# Reading a binder interface on a NUDIX hydrolase: a self-test

A phenylalanine sits exposed in a loop of the target, an aromatic ring with acidic, greasy and aromatic neighbors. What should a binder place against it, and against the charged strands beside it? The target is a NUDIX hydrolase from the Terrabacteria group, and the sequence shown may be one domain of it. NUDIX enzymes typically cleave nucleoside diphosphates linked to another group. The binder is a 70-residue minibinder.

Target: MRVANKAIIVRDEHLLVTVNSGDFPTFYLCPGGGQDHGEDAYAGLRRECREEIGCEVLVGELAFVRDYIAADHEFADQDAWAHQREAYFFCDLAPGAEPRMTDAGDLWQTGIAWLPVDGLHDQPLWPRALARWLATAEADRPRYLGNVN

Starting design: QQTKEEAMEQYAKDLDEMSYDQAEPAMPLYAEELKKLGVSDSEIKDFFAAAARRRRRRRRRRRRRRRRRR

Predicted complex (target, then binder):
């Protein structure tokens, strides 16, 4: 099992996402990624945001945790590749910060976008549960979502 | 339009280089495309199992390289 951390950055009712393109239909992810040995979640998330959006982020409250377990379960208990636990944190950009592509992002990250929060259900945003969670009234939002995508 | 063999070869190369976060949505998208090309569910499972095994071997080598980046 691997651990990853993700940033929920909302500005002017728009969600900041990475654009991912390749030999597959384009999809969107929150900035973030795997936590390295010797990092806490805050340090790992700040490092990933520097790499993917070129910005320092102010890490706020934990929003939710989910598990991702790949459709191929035969390696879920032996190979962390197929199972990742992900913590989503609300984050802010410093005033005047402008997210940008860097040379340190993954090969399939081809851009950065701001998506209107109201329209997320119709976007190829992963996990799909994120759009539903953001649309849920704050008092009713669960903190752990289980195995969702 | 690719043959199933060409698609599987390309997708395997992509999966070997992807981050885990990118692979999470890419795997179901690749599975959908392979089904359209006639690949069986069991062959798709074997395909992803092989990709996971290759990444385990590379992860051991990358752990040594990551320590140098500090």
């Amino acid at each position: 099992m691997r651990v990853a951390n993700k940033a929920i950055i909302v500005r002017d009712e728009h969600l900041l996402v990475t654009v991912n393109s390749g030999d597959f239909p384009t999809f969107y992810l929150c900035p973030g990624g795997g936590q390295d040995h010797g990092e806490d979640a805050y340090a790992g998330l700040r490092r990933e945001c520097r790499e993917e959006i070129g910005c320092e982020v102010l890490v706020g409250e934990l929003a939710f945790v989910r598990d991702y377990i790949a459709a191929d379960h035969e390696f879920a208990d032996q190979d962390a590749w197929a199972h990742q636990r992900e913590a989503y944190f609300f984050c802010d950009l410093a005033p005047g910060a402008e997210p940008r592509m860097t040379d340190a992002g993954d090969l399939w990250q081809t851009g950065i976008a701001w998506l209107p929060v109201d329209g997320l259900h119709d976007q190829p945003l992963w996990p799909r549960a994120l759009a539903r969670w953001l649309a849920t009234a704050e008092a009713d939002r669960p903190r752990y979502l289980g195995n969702v995508n | 339009q690719q043959t199933k063999e060409e698609a599987m070869e390309q997708y395997a190369k992509d999966l070997d280089e992807m981050s885990y976060d990118q692979a999470e949505p890419a795997m179901p998208l690749y599975a959908e495309e392979l089904k359209k090309l006639g690949v069986s569910d069991s062959e798709i499972k074997d395909f992803f199992a092989a990709a996971a095994r290759r990444r385990r071997r590379r992860r051991r080598r990358r752990r040594r390289r990551r320590r140098r980046r500090r």

Everything here is computed, not measured: both the structures and the effect of each mutation come from a structure prediction model's own confidence in the interface.

The phenylalanine is F24 of the target. In the starting design it meets M18 and Y30 of the binder. Nearby, the target offers acidic D23 and D106 and aromatic W108. Its strands add R2, K6, R66 and E86, and other loops carry F75, D77, D79 and W81. Each step below changes the current lead, the best design so far. Try to guess each result before reading the answer.

## Step 1: Y30F

Binder residue Y30, in helix 2, lies against the target's F24. What happens when Y30F removes its hydroxyl and keeps the ring?

Prediction: the mutant ranks better than the starting design and becomes the current lead. F30 still rests on F24. Elsewhere, Q10 now touches D23, D14 touches F24 and E17 touches L107. A likely reason is that a less polar ring suits an aromatic neighbor.

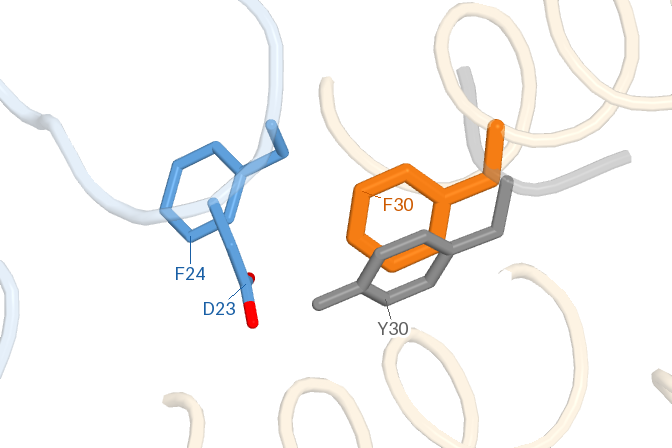
Close-up of Y30F beside the target's D23 and F24, with the old side chain gray, the new one orange and the target's residues blue. Here and below, any dashes link polar atoms that lie close in one sampled model; the text follows the consensus of the predictions, so the two can differ.

## Step 2: A26L, F48L, R56Y

Three binder residues change together. A26, in helix 2, only grazes the target's F27; F48, in helix 3, has no lasting contact; R56, also in helix 3, makes slight contact with D79. What do a larger leucine, a leucine for a ring, and a tyrosine for a positive charge do?

Prediction: the trio is strongly disfavored by the calculation, ranking far lower, and the current lead stays. The model finds no placement it trusts, so no new contacts can be read. The old contacts were too slight to explain the drop or to show which mutation is responsible.

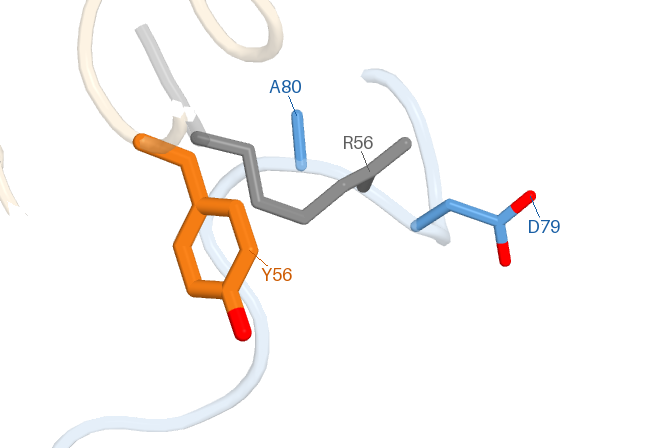
Close-up of R56Y, laid onto the earlier design's pose, near the target's D79 and A80.

## Step 3: Q10H, E17F, Q22T

In the current lead, the binder's Q10 hydrogen-bonds to the target's D23, and E17 touches L107 and W108. Q22, in helix 2, hydrogen-bonds to N20 and touches F27, D106 and W108. How do histidine, phenylalanine and threonine fare in their places?

Prediction: the triple mutant is predicted to bind worse, and it is not carried forward. The pose shifts. H10 has no lasting contact, F17 keeps W108 but not L107, and T22 keeps F27 and hydrogen-bonds to D106 instead of N20. Threonine is shorter than glutamine, which may be why N20 is lost, but the three effects cannot be separated.

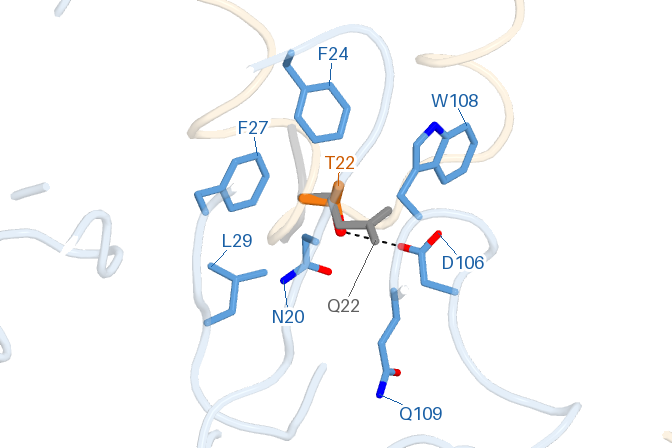
Close-up of Q22T among target residues including N20, F27, D106 and W108.

## Step 4: A52N

Binder residue A52, in helix 3, has only marginal contact with the target's D77, A80 and W81. What does a polar asparagine do there?

Prediction: A52N ranks higher and becomes the current lead. The backbone of N52 now hydrogen-bonds to W81. Elsewhere, K35 forms a salt bridge with E74, M18 reaches F27 and I44 meets F75, while A23 leaves W81 and M27 leaves Y68. The new pairing of opposite charges at K35 may contribute, but nothing listed shows the asparagine side chain itself doing the work.

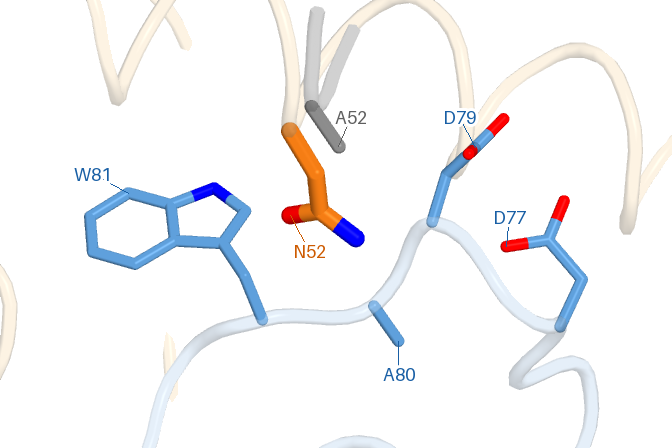
Close-up of A52N near the target's D77, D79, A80 and W81.

## Step 5: Y20F, A49R

The binder's Y20, in helix 2, touches the target's R2, W81, A82 and Q84. A49, in helix 3, makes only slight contact with D77. What follows when Y20 loses its hydroxyl and A49 becomes a long, positive arginine?

Prediction: the pair ranks far worse, so the current lead stands. Yet F20 keeps all four of its neighbors and adds Y68, and R49 does lie against D77. Two contacts disappear elsewhere: M18 with F27, and the K35 salt bridge with E74. These changes do not clearly account for so large a drop, and the two mutations are not separated.

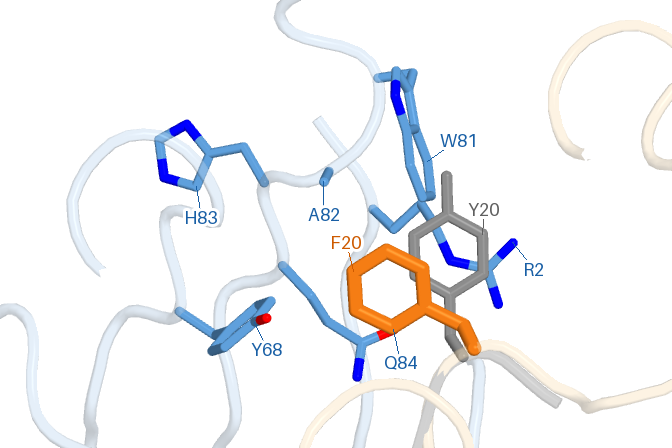
Close-up of Y20F among target residues including R2, Y68, W81 and Q84.

## Step 6: D14K, E24Q

The binder's D14, in helix 1, touches the target's F24 and W108, and its backbone hydrogen-bonds to W108. E24, in helix 2, forms a salt bridge with R66, hydrogen-bonds to Q84 and touches Y68, but sits near the like-charged E86; its backbone also hydrogen-bonds to N149. What if D14 turns positive and E24 turns neutral?

Prediction: the double mutant is favored by the calculation and becomes the current lead. K14 keeps F24 and W108. Q24 hydrogen-bonds to both R66 and E86, still touches Y68 and keeps its backbone bond to N149. Elsewhere, E17 hydrogen-bonds to W108 and Y20 to the backbone of H83, while Q10 loses D23. Neutral glutamine probably eases the repulsion from E86, though D14K may share the credit.

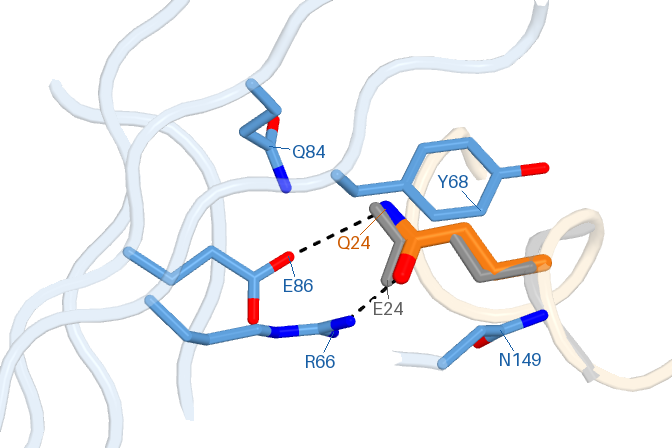
Close-up of E24Q near the target's R66, Y68, Q84, E86 and N149.

## Step 7: E17A, F30T

The binder's E17 touches the target's L107 and W108 and hydrogen-bonds to W108. F30, the ring from step 1, lies on F24. What happens when they shrink to alanine and threonine?

Prediction: this pair is predicted to bind far worse, and the current lead is kept. The model offers no reliable pose, so the new contacts are unknown. Alanine cannot make the side-chain hydrogen bond and threonine has no ring for F24, so either loss could matter; the step does not say which.

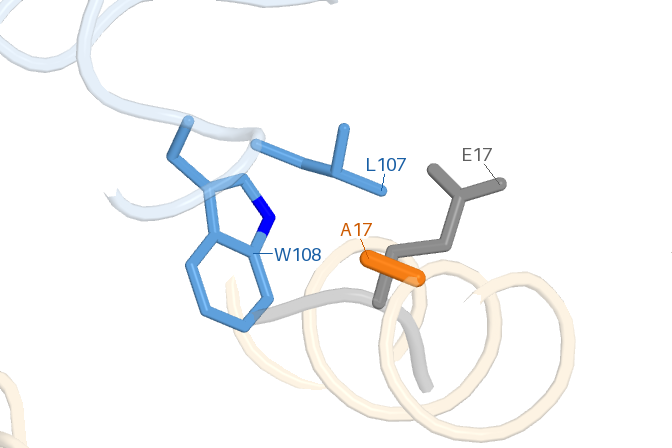
Close-up of E17A near the target's L107 and W108.

## Step 8: Q10K, Y20I, R59D

In the current lead, the binder's Q10 has no lasting contact. Y20 touches the target's R2, A82 and Q84 and hydrogen-bonds to the backbone of H83. R59, in helix 3, sits near the like-charged R2. What do lysine, isoleucine and aspartate do at these positions?

Prediction: the triple mutant ranks better and becomes the current lead. K10 forms a salt bridge with D23 and hydrogen-bonds to its backbone. D59 forms a salt bridge with R2 and touches W81. I20 keeps R2 and A82 but gives up Q84 and H83, and N52 gains D79. The two new pairs of opposite charges are the likely reason, though the mutations were made together.

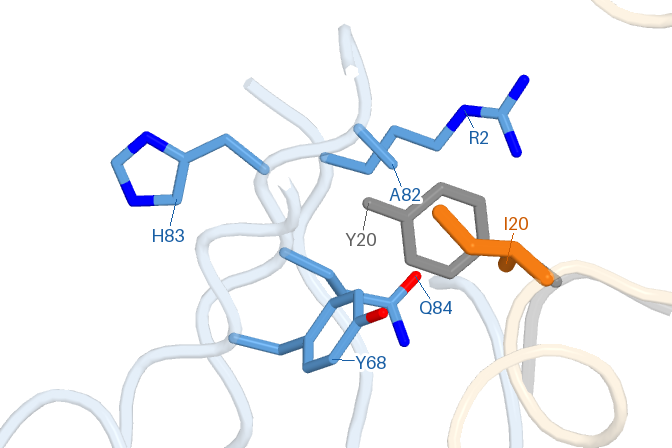
Close-up of Y20I among target residues including R2, A82, H83 and Q84.

## Step 9: A49R

Binder residue A49 touches the target's acidic D77. Does arginine, on its own this time, change the ranking?

Prediction: hardly at all. A49R ranks about level with the current lead and is not carried forward. R49 makes only slight contact with D77, and no salt bridge appears. K35 and K45 lose F75, and N52 loses D79. An opposite charge nearby seems to bring little when no firm pairing forms.

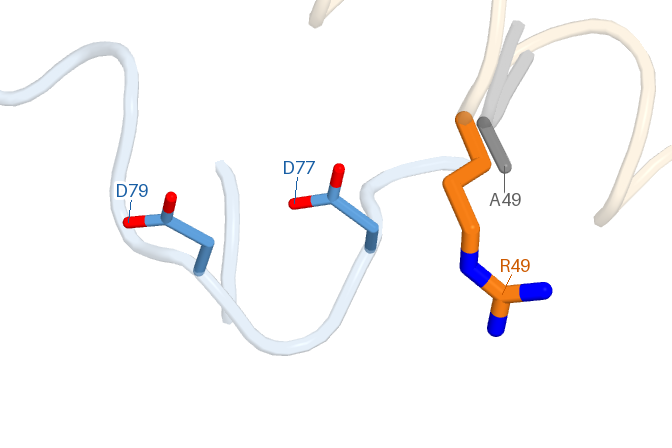
Close-up of A49R near the target's D77 and D79.

## Step 10: A49R, R56G

The same A49R now comes with R56G. In the current lead, the binder's A49 touches the target's D77, while R56 forms a salt bridge with D79 and touches W81. What does the pair do?

Prediction: the calculation neither favors nor disfavors it, and the current lead remains. R49 now touches E74, and G56 has no lasting contact, as expected without a side chain. M18 gains W108, but I20 loses A82, A31 loses F75 and K35 loses its salt bridge with E74. Why these losses cost so little is not clear from the contacts.

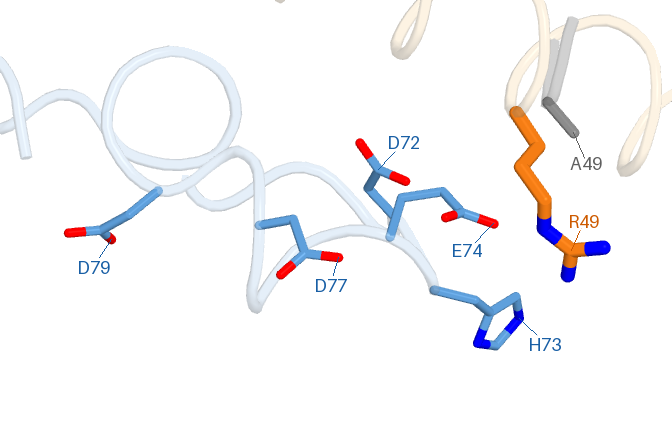
Close-up of A49R among target residues including E74, D77 and D79.

## Step 11: R56G

What if R56G is made alone, removing the binder's salt bridge to the target's D79 and its contact with W81?

Prediction: again the ranking is about the same, and the mutation is not adopted. G56 touches nothing steadily. M18 gains W108, while I20 loses R2 and K35 loses both E74 and F75. The binder's R53 also pairs with D79 in the current lead, which may make R56 partly redundant.

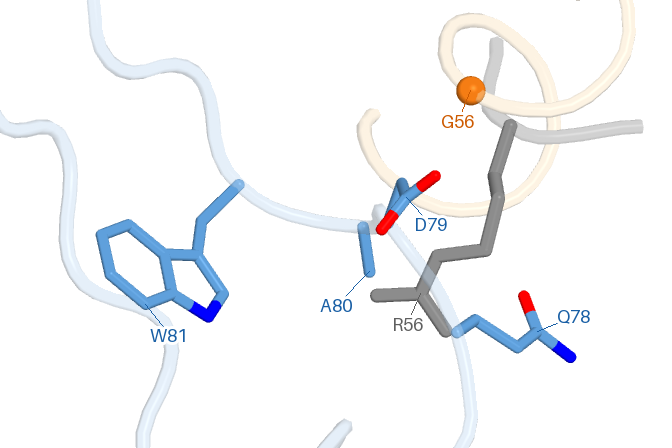
Close-up of R56G near the target's Q78, D79, A80 and W81.

## Step 12: P25L, A49V

The binder's P25, in helix 2, touches the target's F27, L29 and W126; A49 touches D77. Can a larger nonpolar side chain serve at each position?

Prediction: the pair ranks far lower, and the current lead stays. No dependable pose emerges. Leucine is as greasy as the site, so polarity is not an obvious culprit; added bulk may be, at either position.

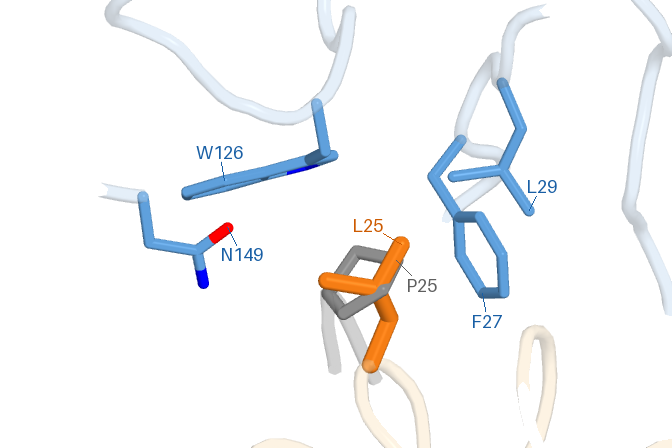
Close-up of P25L near the target's F27, L29, W126 and N149.

## Step 13: I20Y, P25A

The binder's I20 touches the target's R2 and A82, and P25 touches F27, L29 and W126. What happens when tyrosine returns at position 20 and P25 becomes alanine?

Prediction: the double mutant ranks about even with the current lead, which is kept. Y20 adds W81 to its contacts, and A25 keeps F27 and W126 but loses L29. N52 loses D79 and D59 loses W81. Alanine is small and nonpolar, which may be why it is tolerated here.

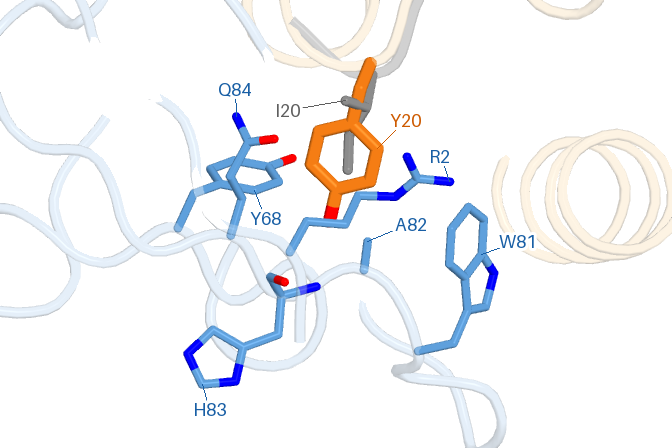
Close-up of I20Y among target residues including R2, W81, A82 and Q84.

## Step 14: I20Y

Now I20Y comes alone, again starting from contacts with the target's R2 and A82. Does the tyrosine matter?

Prediction: there is little to choose between the two, and the current lead stays. Y20 regains Q84 and a hydrogen bond to the backbone of H83, while N52 loses its backbone hydrogen bond to W81. Gains and losses may simply offset each other.

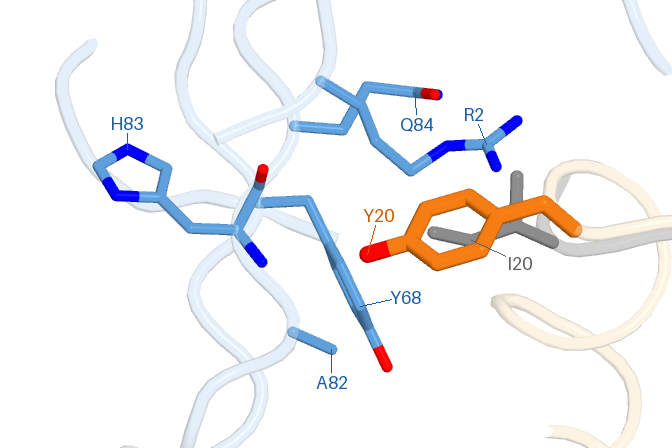
Close-up of I20Y among target residues including R2, A82, H83 and Q84.

## Step 15: D41V

Binder residue D41, in helix 3, rests against the target's F75. Does a nonpolar valine do better beside that ring?

Prediction: the calculation sees no real difference, so D41V is not carried forward. V41 keeps the same contact with F75, which fits the unchanged ranking.

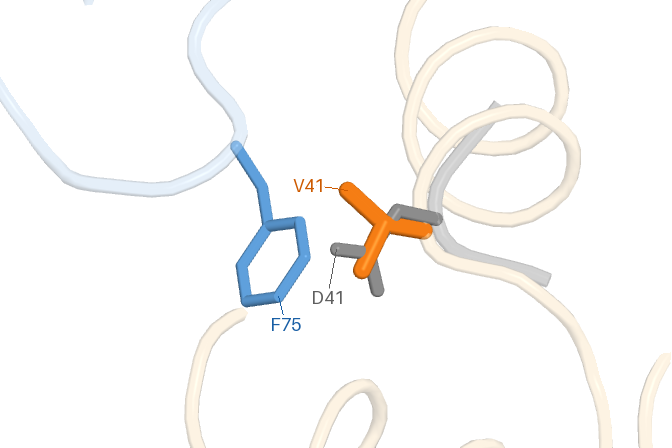
Close-up of D41V beside the target's F75.

## Step 16: P25S, F30S, A49S

Three binder residues become serine. P25 touches the target's F27, L29 and W126; F30 touches F24 and the target's own P25; A49 touches D77. What does small and polar do here?

Prediction: the triple mutant is strongly disfavored, ranking far worse, and the current lead survives. The model gives no pose worth reading. Swapping a nonpolar residue and an aromatic ring for serine plausibly weakens a greasy patch, but the three contributions are not separated.

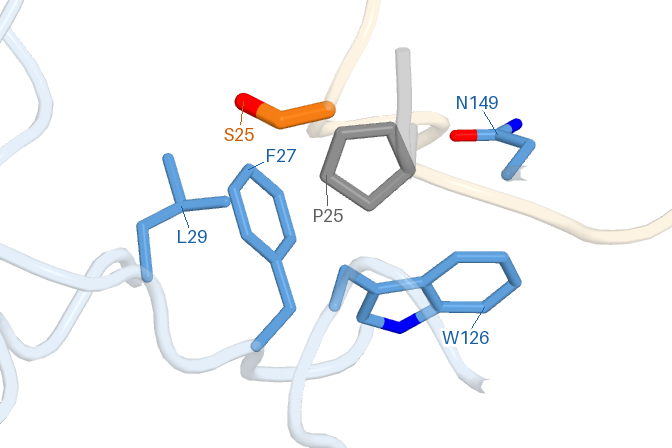
Close-up of P25S, laid onto the earlier design's pose, near the target's F27, L29, W126 and N149.

## The final design

The best design is the lead from step 8. It carries Q10K, D14K, Y20I, E24Q, Y30F, A52N and R59D, and is predicted to bind far better than the starting design.

Final design: QQTKEEAMEKYAKKLDEMSIDQAQPAMPLFAEELKKLGVSDSEIKDFFAAANRRRRRRDRRRRRRRRRRR

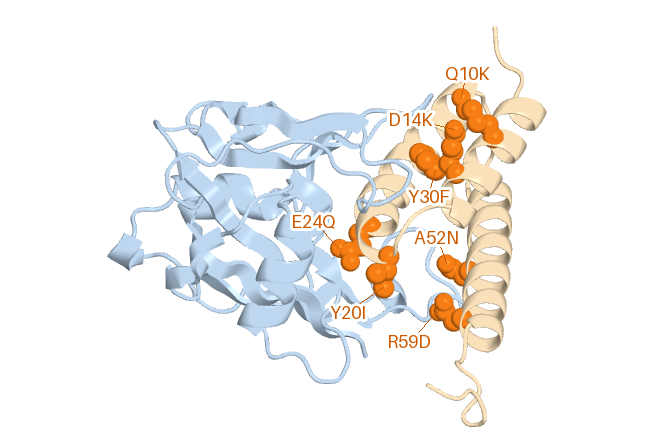
The whole final complex, with the target pale blue, the binder pale orange and the side chains that differ from the start shown as orange spheres.

## What this target wants from a binder

The predictions favor an aromatic, nonpolar side chain at binder position 30, facing the target's F24. Phenylalanine beats tyrosine there in a clean single test. Threonine and serine appear only in failed combinations, so they are suspects rather than proven faults. At position 25, against F27, L29 and W126, a compact nonpolar residue looks safest: proline and alanine rank alike, while leucine and serine occur in combinations that rank far worse.

Charge should answer charge. Lysine at position 10 pairs with D23, and aspartate at 59 pairs with R2, both within a favored combination. At 24, neutral glutamine can bond to both R66 and E86, and it arrives in another favored combination. Like charges facing each other are best avoided.

Asparagine at 52 is favored on its own, though its side chain's role is unclear. Keeping E17 beside L107 and W108, and Q22 beside N20, is prudent, since their replacements appear only in worse-ranking groups.

Other positions are forgiving. Isoleucine and tyrosine rank alike at 20, aspartate and valine at 41, and arginine and glycine at 56. At 49, arginine matches alanine in the latest lead, despite a poor showing in an earlier combination. A visible contact, even a salt bridge, is therefore not proof of a predicted gain, and single mutations teach more than bundles.